# Designing a minibinder for the F5/8 type C domain of mouse EDIL3

The target is the F5/8 type C domain of mouse EGF-like repeat and discoidin I-like domain-containing protein 3 (EDIL3).

Target sequence: CSEPLGMKSGHIQDYQITASSVFRTLNMDMFTWEPRKARLDKQGKVNAWTSGHNDQSQWLQVDLLVPTKVTGIITQGAKDFGHVQFVGSYKLAYSNDGEHWMVHQDEKQRKDKVFQGNFDNDTHRKNVIDPPIYARFIRILPWSWYGRITLRSELLGC

Starting minibinder: SILREFLRRFRAVLAWAFGDPARQARLQREFERFLRVELRKGNYDGLSAAQRNKLFERLVKKFLKENGLYDELVQ

In silico complex, binder last:
């Protein structure tokens, strides 16, 4: 299965989407790149999540409310003030209780799977999650990026 | 002055938010008129940089809401 789980459609509600930190353009609260905006194809001037810090400790989290089979992910970048920003690669972590986290592994190399992400601000990049993740909570863990850590996303599954 | 500072900073917001120079110029003039009214409502001399930042953001938010631009800009 590979059906959209609801980032784009809104079936995944705003309160279900959280992040480690949040960036504010021009240091203004009204221009806040909140996690609730990290939705595939979201339009507008402030239309994605952007982390407040550029380091590998950042995350975007989706609480699917119940354990869910997640088979794929689509990511996008964005622009801020004309500046292209995107996540170039990332890992995925998952949890059923929000406290104990596993990182999705590359089965052949027996190490954390690093997914190749985006190369521009707008093109979709789809990755298959194999084997599927079965979990309630999913975290996208940016590994490399251009400009700032910025994401719009959709989760696929059933 | 606070007026000059806020007008300069608002010009940056307009450049970020809108591409049309004529629209930017019009909104800049409207914001100046708005500021002249608003800044007379209190004594803002002596505010710290942090306090001026909060005041600026509050006034920009008010202006954008009164002109029907807030939701379009921050959604």
């Amino acid at each position: 299965c590979s059906e959209p789980l609801g980032m784009k459609s809104g079936h995944i509600q705003d309160y279900q989407i959280t992040a480690s930190s949040v960036f504010r353009t021009l240091n203004m609260d009204m221009f806040t790149w909140e996690p609730r905006k990290a939705r595939l194809d979201k339009q507008g001037k402030v239309n994605a999540w952007t982390s407040g810090h550029n380091d590998q400790s950042q995350w975007l989290q989706v609480d699917l409310l119940v354990p869910t089979k997640v088979t794929g992910i689509i990511t996008q970048g964005a622009k801020d003030f004309g500046h292209v920003q995107f996540v170039g690669s990332y890992k995925l972590a998952y949890s059923n209780d929000g406290e104990h986290w596993m990182v999705h592994q590359d089965e052949k190399q027996r190490k954390d799977k690093v997914f190749q992400g985006n190369f521009d601000n707008d093109t979709h990049r789809k990755n298959v999650i194999d084997p599927p993740i079965y979990a309630r909570f999913i975290r996208i863990l940016p590994w490399s990026w251009y400009g700032r850590i910025t994401l719009r996303s959709e989760l696929l599954g059933c | 002055s606070i007026l000059r500072e806020f007008l300069r900073r608002f010009r940056a917001v307009l450049a970020w938010a809108f591409g049309d120079p004529a629209r930017q110029a019009r909104l800049q003039r409207e914001f100046e008129r708005f500021l002249r009214v608003e800044l007379r409502k209190g004594n803002y001399d002596g505010l710290s940089a942090a306090q001026r930042n909060k005041l600026f953001e509050r006034l920009v938010k008010k202006f954008l809401k009164e002109n029907g631009l807030y939701d379009e800009l921050v959604q």

All structures and binding effects here are computed rather than measured, so they may be mistaken.

## Trp16Phe/Asn53Glu

Trp16, on the binder's first helix, nestles against target Thr25, Phe31, Lys45, Val46 and Phe81 and hydrogen-bonds to target Asp80. Binder Asn53, on helix 3, makes no lasting contact. What do a smaller ring and an added acid do?

Predicted affinity rises, and this mutant becomes the template for further substitutions. Phe16 keeps the same packing partners without the hydrogen bond, while Glu53 finds no steady partner. This largely nonpolar patch may suit a compact ring, though the two substitutions are not tested apart.

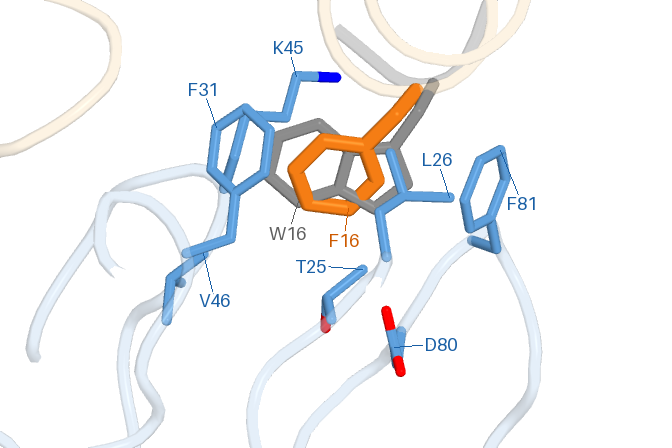
Trp16Phe near target Phe31, Asp80 and Phe81, with the old side chain in gray, the new one in orange and target residues in blue. These views use one predicted model apiece and draw its polar contacts as dashes; some don't hold up in repeat predictions, and the text doesn't count them.

## Phe16Trp/Ala49Glu

The template's Phe16 occupies the patch around target Phe31 and Phe81, and its Ala49, on helix 3, has no target partner. How does tryptophan fare alongside a glutamate at 49?

The calculation disfavors the pair. Trp16 regains its hydrogen bond to target Asp80 and also reaches target Leu26. Other contacts form nearby, although binder Tyr70 leaves target Met30. The contacts do not readily explain the decline.

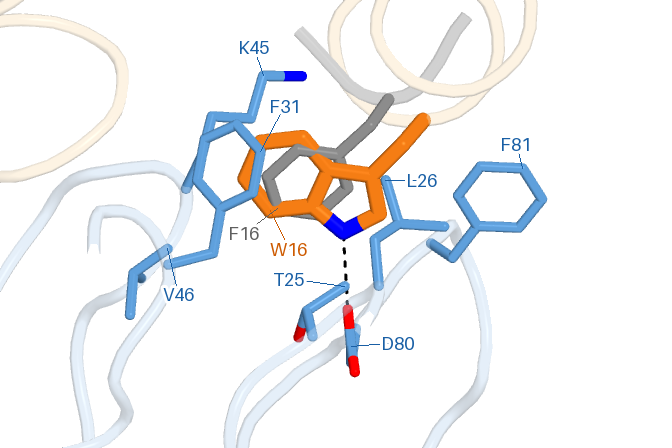
Phe16Trp among target Leu26, Phe31, Asp80 and Phe81.

## Ser1Gly/Val60Leu/Val74Ser

Binder Val74, on helix 4, rests against target Met30, which Val60 on binder helix 3 only grazes. Ser1, at the binder's tip, makes no steady contact. What happens when all three change?

This mutant is a poorer predicted binder, and its placement on the target is uncertain. Serine may remove useful nonpolar cover from the methionine, or leucine may crowd it.

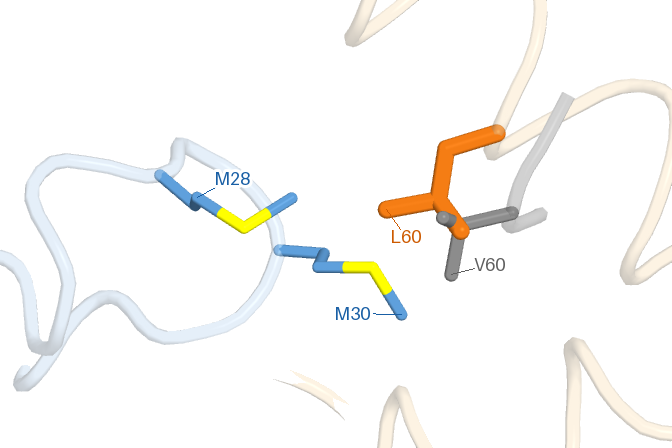
Val60Leu with target Met28 and Met30.

## Phe16Trp/Gln24Arg

Gln24, on binder helix 2, has no regular contact with the target, whereas Phe16 lies against target Phe31, Phe81 and their neighbors. Does an arginine at 24 change how tryptophan fares?

Predicted affinity falls. No reliable bound structure emerges, so the cause is unclear, but tryptophan has now accompanied a decline with two different companions.

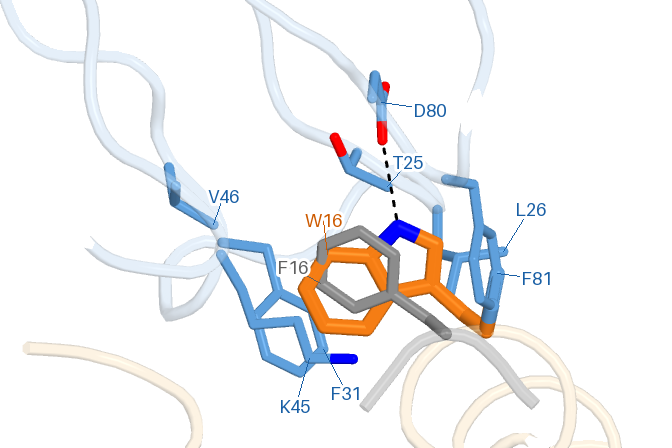
Phe16Trp beside target Thr25, Phe31, Val46 and Phe81.

## Val13Leu/Phe16Tyr/Ala17Glu

Along binder helix 1, Val13 touches target Met28 and Phe31, Phe16 fills its patch, and Ala17 brushes target Lys45. What comes of enlarging all three?

Predicted affinity falls sharply, and the binder cannot be placed with confidence. Extra bulk, a hydroxyl and a charge may be too much for a closely fitted, mostly nonpolar face.

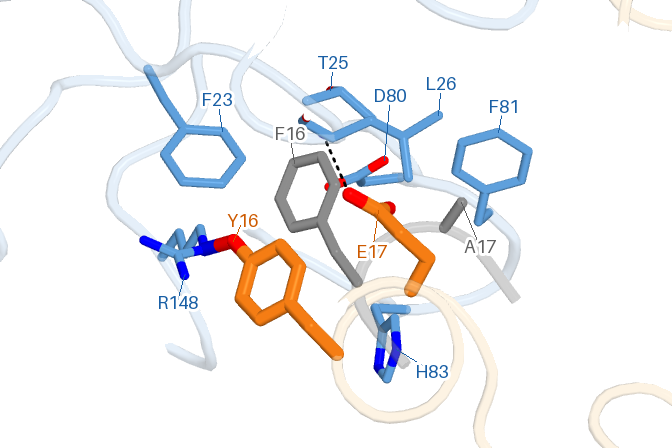
Phe16Tyr and Ala17Glu, with the old binder laid onto the new pose, near target Phe23, Leu26, Phe81 and Arg148.

## Phe16Trp/Gln24Arg/Glu53Asn

Of these template residues, only Phe16 steadily touches the target, around Phe31 and Phe81. The substitutions recreate the starting binder with an arginine added at 24. How does that compare with the template?

It is a poorer predicted binder. Trp16 lacks the contact with target Thr25, while Asn53 hydrogen-bonds to the backbone of target Asn27. Binder Glu57 gains a salt bridge to target Arg24 but loses its hydrogen bond to target Met30, which binder Val74 also leaves. Looser packing may outweigh the new polar contacts.

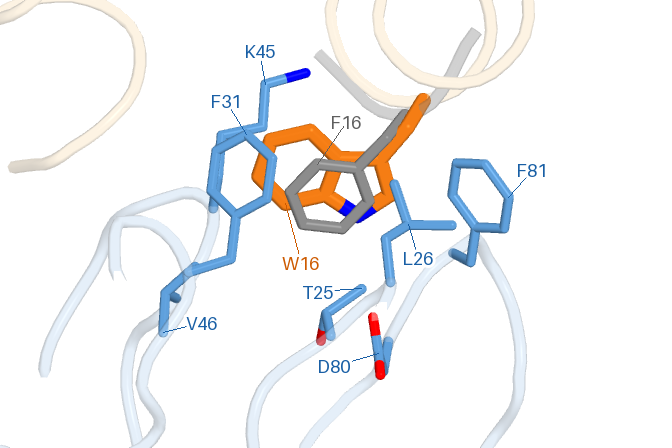
Phe16Trp with target Thr25, Phe31, Lys45 and Phe81.

## Phe16Trp/Tyr70Phe

Tyr70, on binder helix 4, leans on target Met30, while Phe16 covers the patch around target Phe31. What if the tyrosine sheds its hydroxyl as the ring at 16 grows?

The combination is disfavored by the calculation and yields no dependable pose. Tryptophan is the recurring suspect, although the missing hydroxyl could matter too.

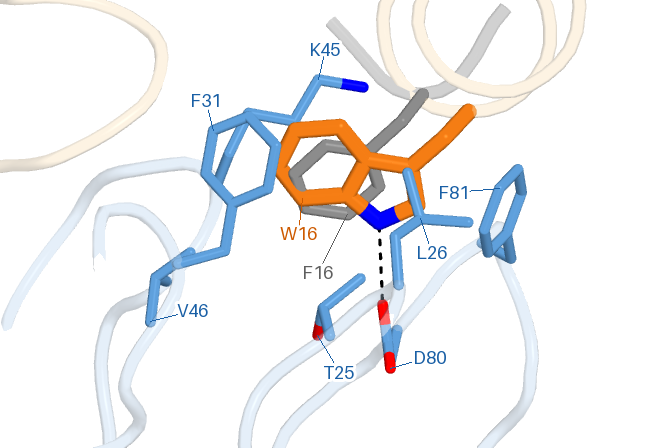
Phe16Trp and target Phe31, Lys45, Val46 and Phe81.

## Ala50Arg/Leu73Val

Binder Ala50, on helix 3, has no steady partner, and Leu73, on helix 4, only skims target Lys45. What do arginine and valine do here?

The calculation favors them, and both join the template. Val73 packs against target Phe31, while Arg50 makes no lasting contact. Binder Val60 settles onto target Met30, and binder Ala17 and Glu72 engage target Lys45, the latter through a backbone hydrogen bond. The shorter valine may let helix 4 seat more closely, though the arginine could also contribute.

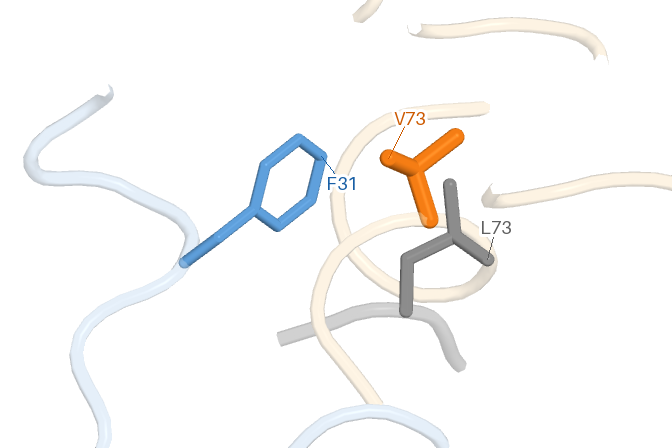
Leu73Val next to target Phe31.

## Arg4Ala/Glu57Asn/Leu64Phe

Glu57, on binder helix 3, lies along target Met28, Asp29 and Met30. It hydrogen-bonds to that loop's backbone, but holds its negative charge close to that of target Asp29. Binder Arg4 and Leu64 make no steady contact. How does the design respond to replacing all three?

Predicted affinity rises greatly, and the template takes on all three substitutions. Asn57 hydrogen-bonds to the backbone of target Asn27 and Asp29 and still touches target Met28. Phe64 reaches from helix 3 to target Met30, while Ala4 has no partner.

A neutral amide probably keeps hold of the loop without the charge repulsion, and aromatic rings generally pack well against methionine. Either effect, or both, could account for the gain.

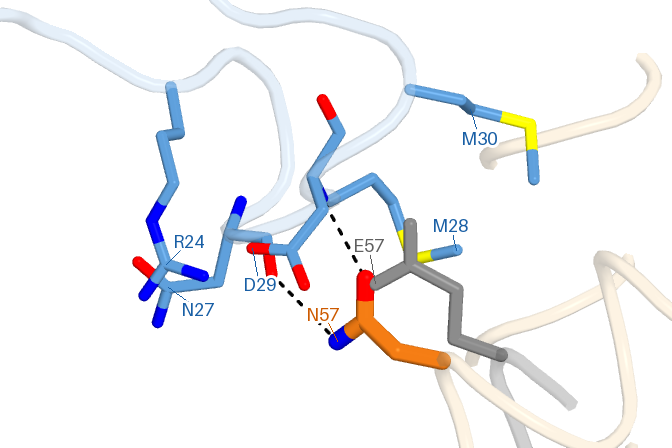
Glu57Asn along target Asn27, Met28, Asp29 and Met30.

## Ala12Trp/Ala15Tyr/Ala17Asp

On the template's first helix, Ala12 touches target Leu26, Ala15 touches target Phe81, and Ala17 is just within reach of target Lys45. What do two large rings and an acid do in their place?

The result is a much poorer predicted binder with no well-defined pose. Small side chains may be what lets this helix approach the target. Both mutants with an acid at 17 fare badly, though each carries other substitutions.

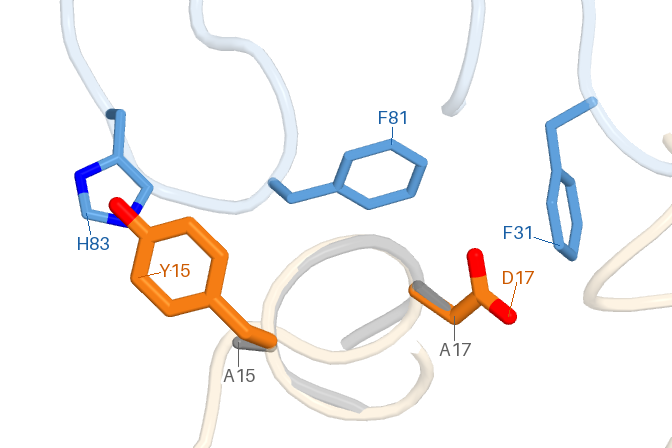
Ala17Asp and Ala15Tyr, with the old binder superimposed on the new pose, near target Phe31, Phe81 and His83.

## Ala15Phe/Val60Tyr/Tyr70Arg

Binder Ala15 meets target Phe81, Val60 sits against target Met28 and Met30, and Tyr70 also touches that Met30. What follows from rings at 15 and 60 and a positive charge at 70?

The calculation strongly disfavors this mutant and leaves its position unresolved. The rings may overfill tight spaces, and arginine is plausibly a worse neighbor for methionine than tyrosine is.

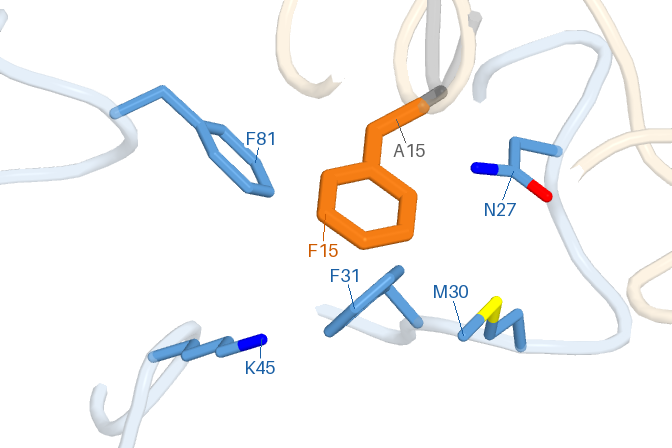
Ala15Phe, with the old binder laid onto the new pose, alongside target Met30, Phe31, Lys45 and Phe81.

## Phe16Trp/Asn57Asp

The patch under binder Phe16 now includes target Leu26, and binder Asn57 bonds to the backbone of target Asn27 and Asp29. What happens when tryptophan comes with aspartate, asparagine's charged counterpart?

Predicted affinity falls steeply. Asp57 loses the bond to target Asn27 and puts a negative charge beside target Asp29, while Trp16 keeps the packing and bonds to target Asp80. Target Arg24 loses a salt bridge that binder Glu53 makes in the template, and ends up near binder Arg50. Repulsion at both sites is a likely contributor.

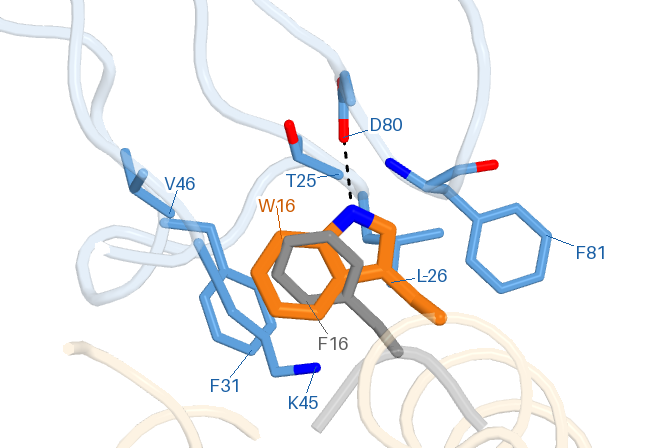
Phe16Trp amid target Leu26, Phe31, Asp80 and Phe81.

## Ala12Ile/Asn57Phe

Binder Ala12 contacts target Leu26, and Asn57 touches target Met28 while bonding to the backbone on either side. How do larger hydrophobic residues fare at these positions?

They give a far poorer predicted binder, whose placement cannot be trusted. A phenylalanine side chain cannot make asparagine's hydrogen bonds, which may be the main cost, and isoleucine may crowd helix 1.

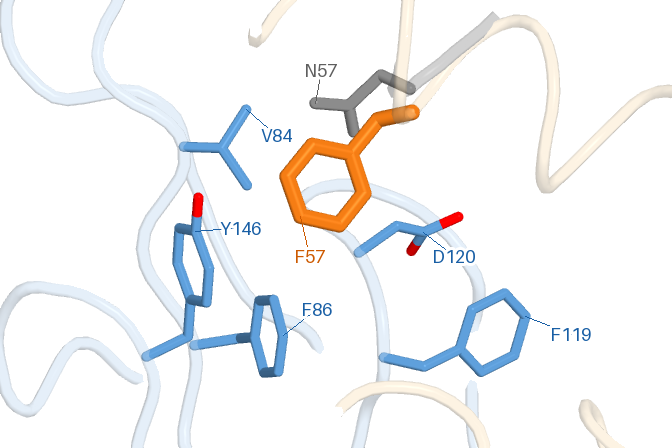
Asn57Phe, with the old binder overlaid on the new pose, near target Val84, Phe86, Phe119 and Tyr146.

## Arg9Glu/Gln75Asp

Arg9, on binder helix 1, makes glancing contact with target Leu26. The binder's terminal Gln75 shares a backbone-to-backbone hydrogen bond with target Lys45. Does making both acidic matter?

Predicted affinity falls a long way, and no convincing complex emerges. The old contacts hardly explain this, since one is marginal and the other needs no side chain. The shift toward negative charge may play a part.

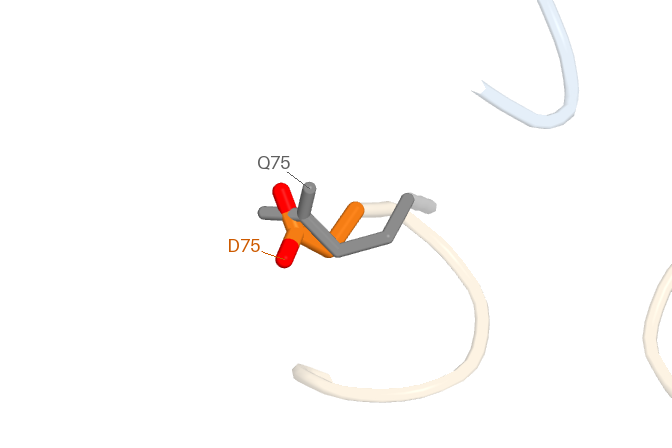
Gln75Asp, with no target residue near enough to be drawn.

## Glu53His/Val60Ser/Lys61Phe

On binder helix 3, Glu53 pairs with target Arg24, Val60 covers target Met28 and Met30, and Lys61 lightly touches that Met30. What does reworking this face do?

The mutant is heavily disfavored by the calculation, and its binding geometry is uncertain. Histidine presumably gives up the salt bridge, while serine offers the methionines little nonpolar surface. The role of Phe61 is unknown.

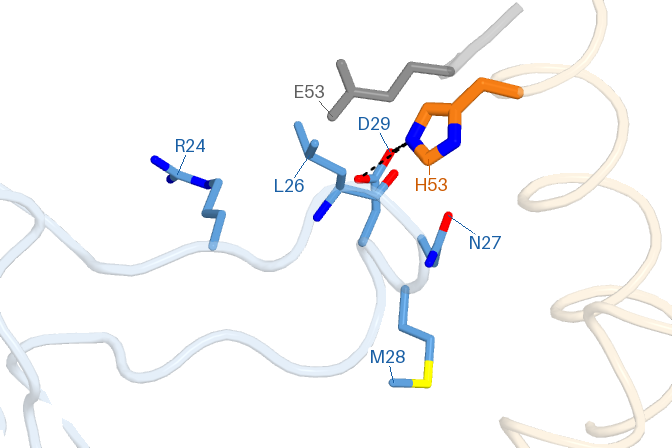
Glu53His near target Arg24, Asn27 and Asp29.

## Asn57Glu/Lys61Gln

Binder Asn57 holds the backbone of target Asn27 and Asp29, and Lys61 sits at the fringe of target Met30. What does glutamate do at 57 when glutamine replaces the lysine?

Predicted affinity falls. Glu57 bonds to the backbone of target Asp29 and Met30, again bringing like charges together, and Gln61 remains marginal. The salt bridge to target Arg24 disappears, as does some packing by binder Ala12 and Val60. This supports the inference that an acid suits position 57 poorly.

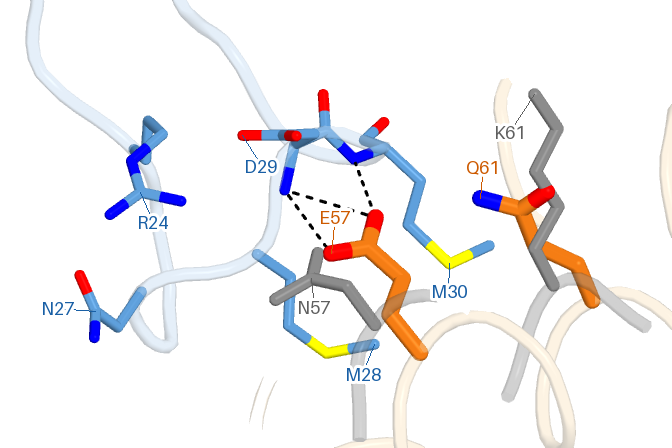
Asn57Glu and Lys61Gln with target Arg24, Asn27, Asp29 and Met30.

## The resulting design

The best design is Arg4Ala/Trp16Phe/Ala50Arg/Asn53Glu/Glu57Asn/Leu64Phe/Leu73Val. It is a far better predicted binder than the start, with a confidently modelled interface.

Final sequence: SILAEFLRRFRAVLAFAFGDPARQARLQREFERFLRVELRKGNYDGLSARQREKLFNRLVKKFFKENGLYDEVVQ

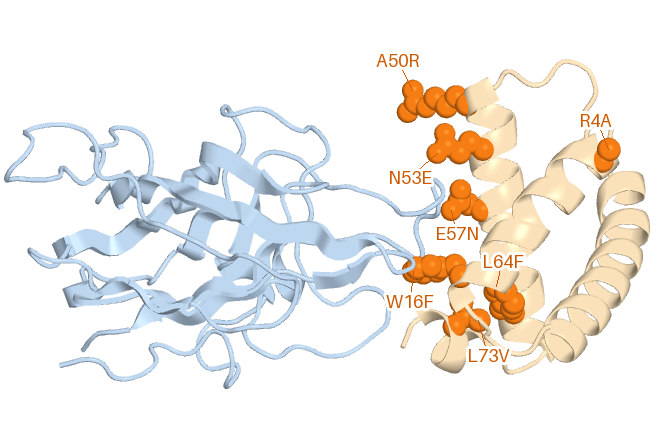
The whole final complex, with the target in pale blue, the binder in pale orange and side chains that differ from the start as orange spheres.

## What this target wants from a binder

The predictions favor close nonpolar packing against the target's loops, supported by a few polar contacts. Every mutant combines substitutions, so preferences at single positions are inferences.

On binder helix 1, they favor phenylalanine at 16, against target Thr25, Leu26, Phe31, Lys45, Val46 and Phe81. Its neighbors stay small, with alanine at 12, 15 and 17 and valine at 13.

On helices 3 and 4, binder Phe56, Val60, Phe64, Tyr70 and Val74 together cover target Met28 and Met30, while Val73 meets target Phe31. The favored polar contacts run from a neutral Asn57 to the backbone of target Asn27 and Asp29, from Glu53 to target Arg24, and from binder positions 72 and 75 to target Lys45 through backbone hydrogen bonds.

The predictions argue against tryptophan at 16 despite its possible hydrogen bond, against bulk or acids beside it, and against serine or arginine in the cluster around the target's methionines. They also disfavor making positions 9 and 75 both acidic. At 57, they disfavor a ring that cannot hydrogen-bond and an acid that would face target Asp29.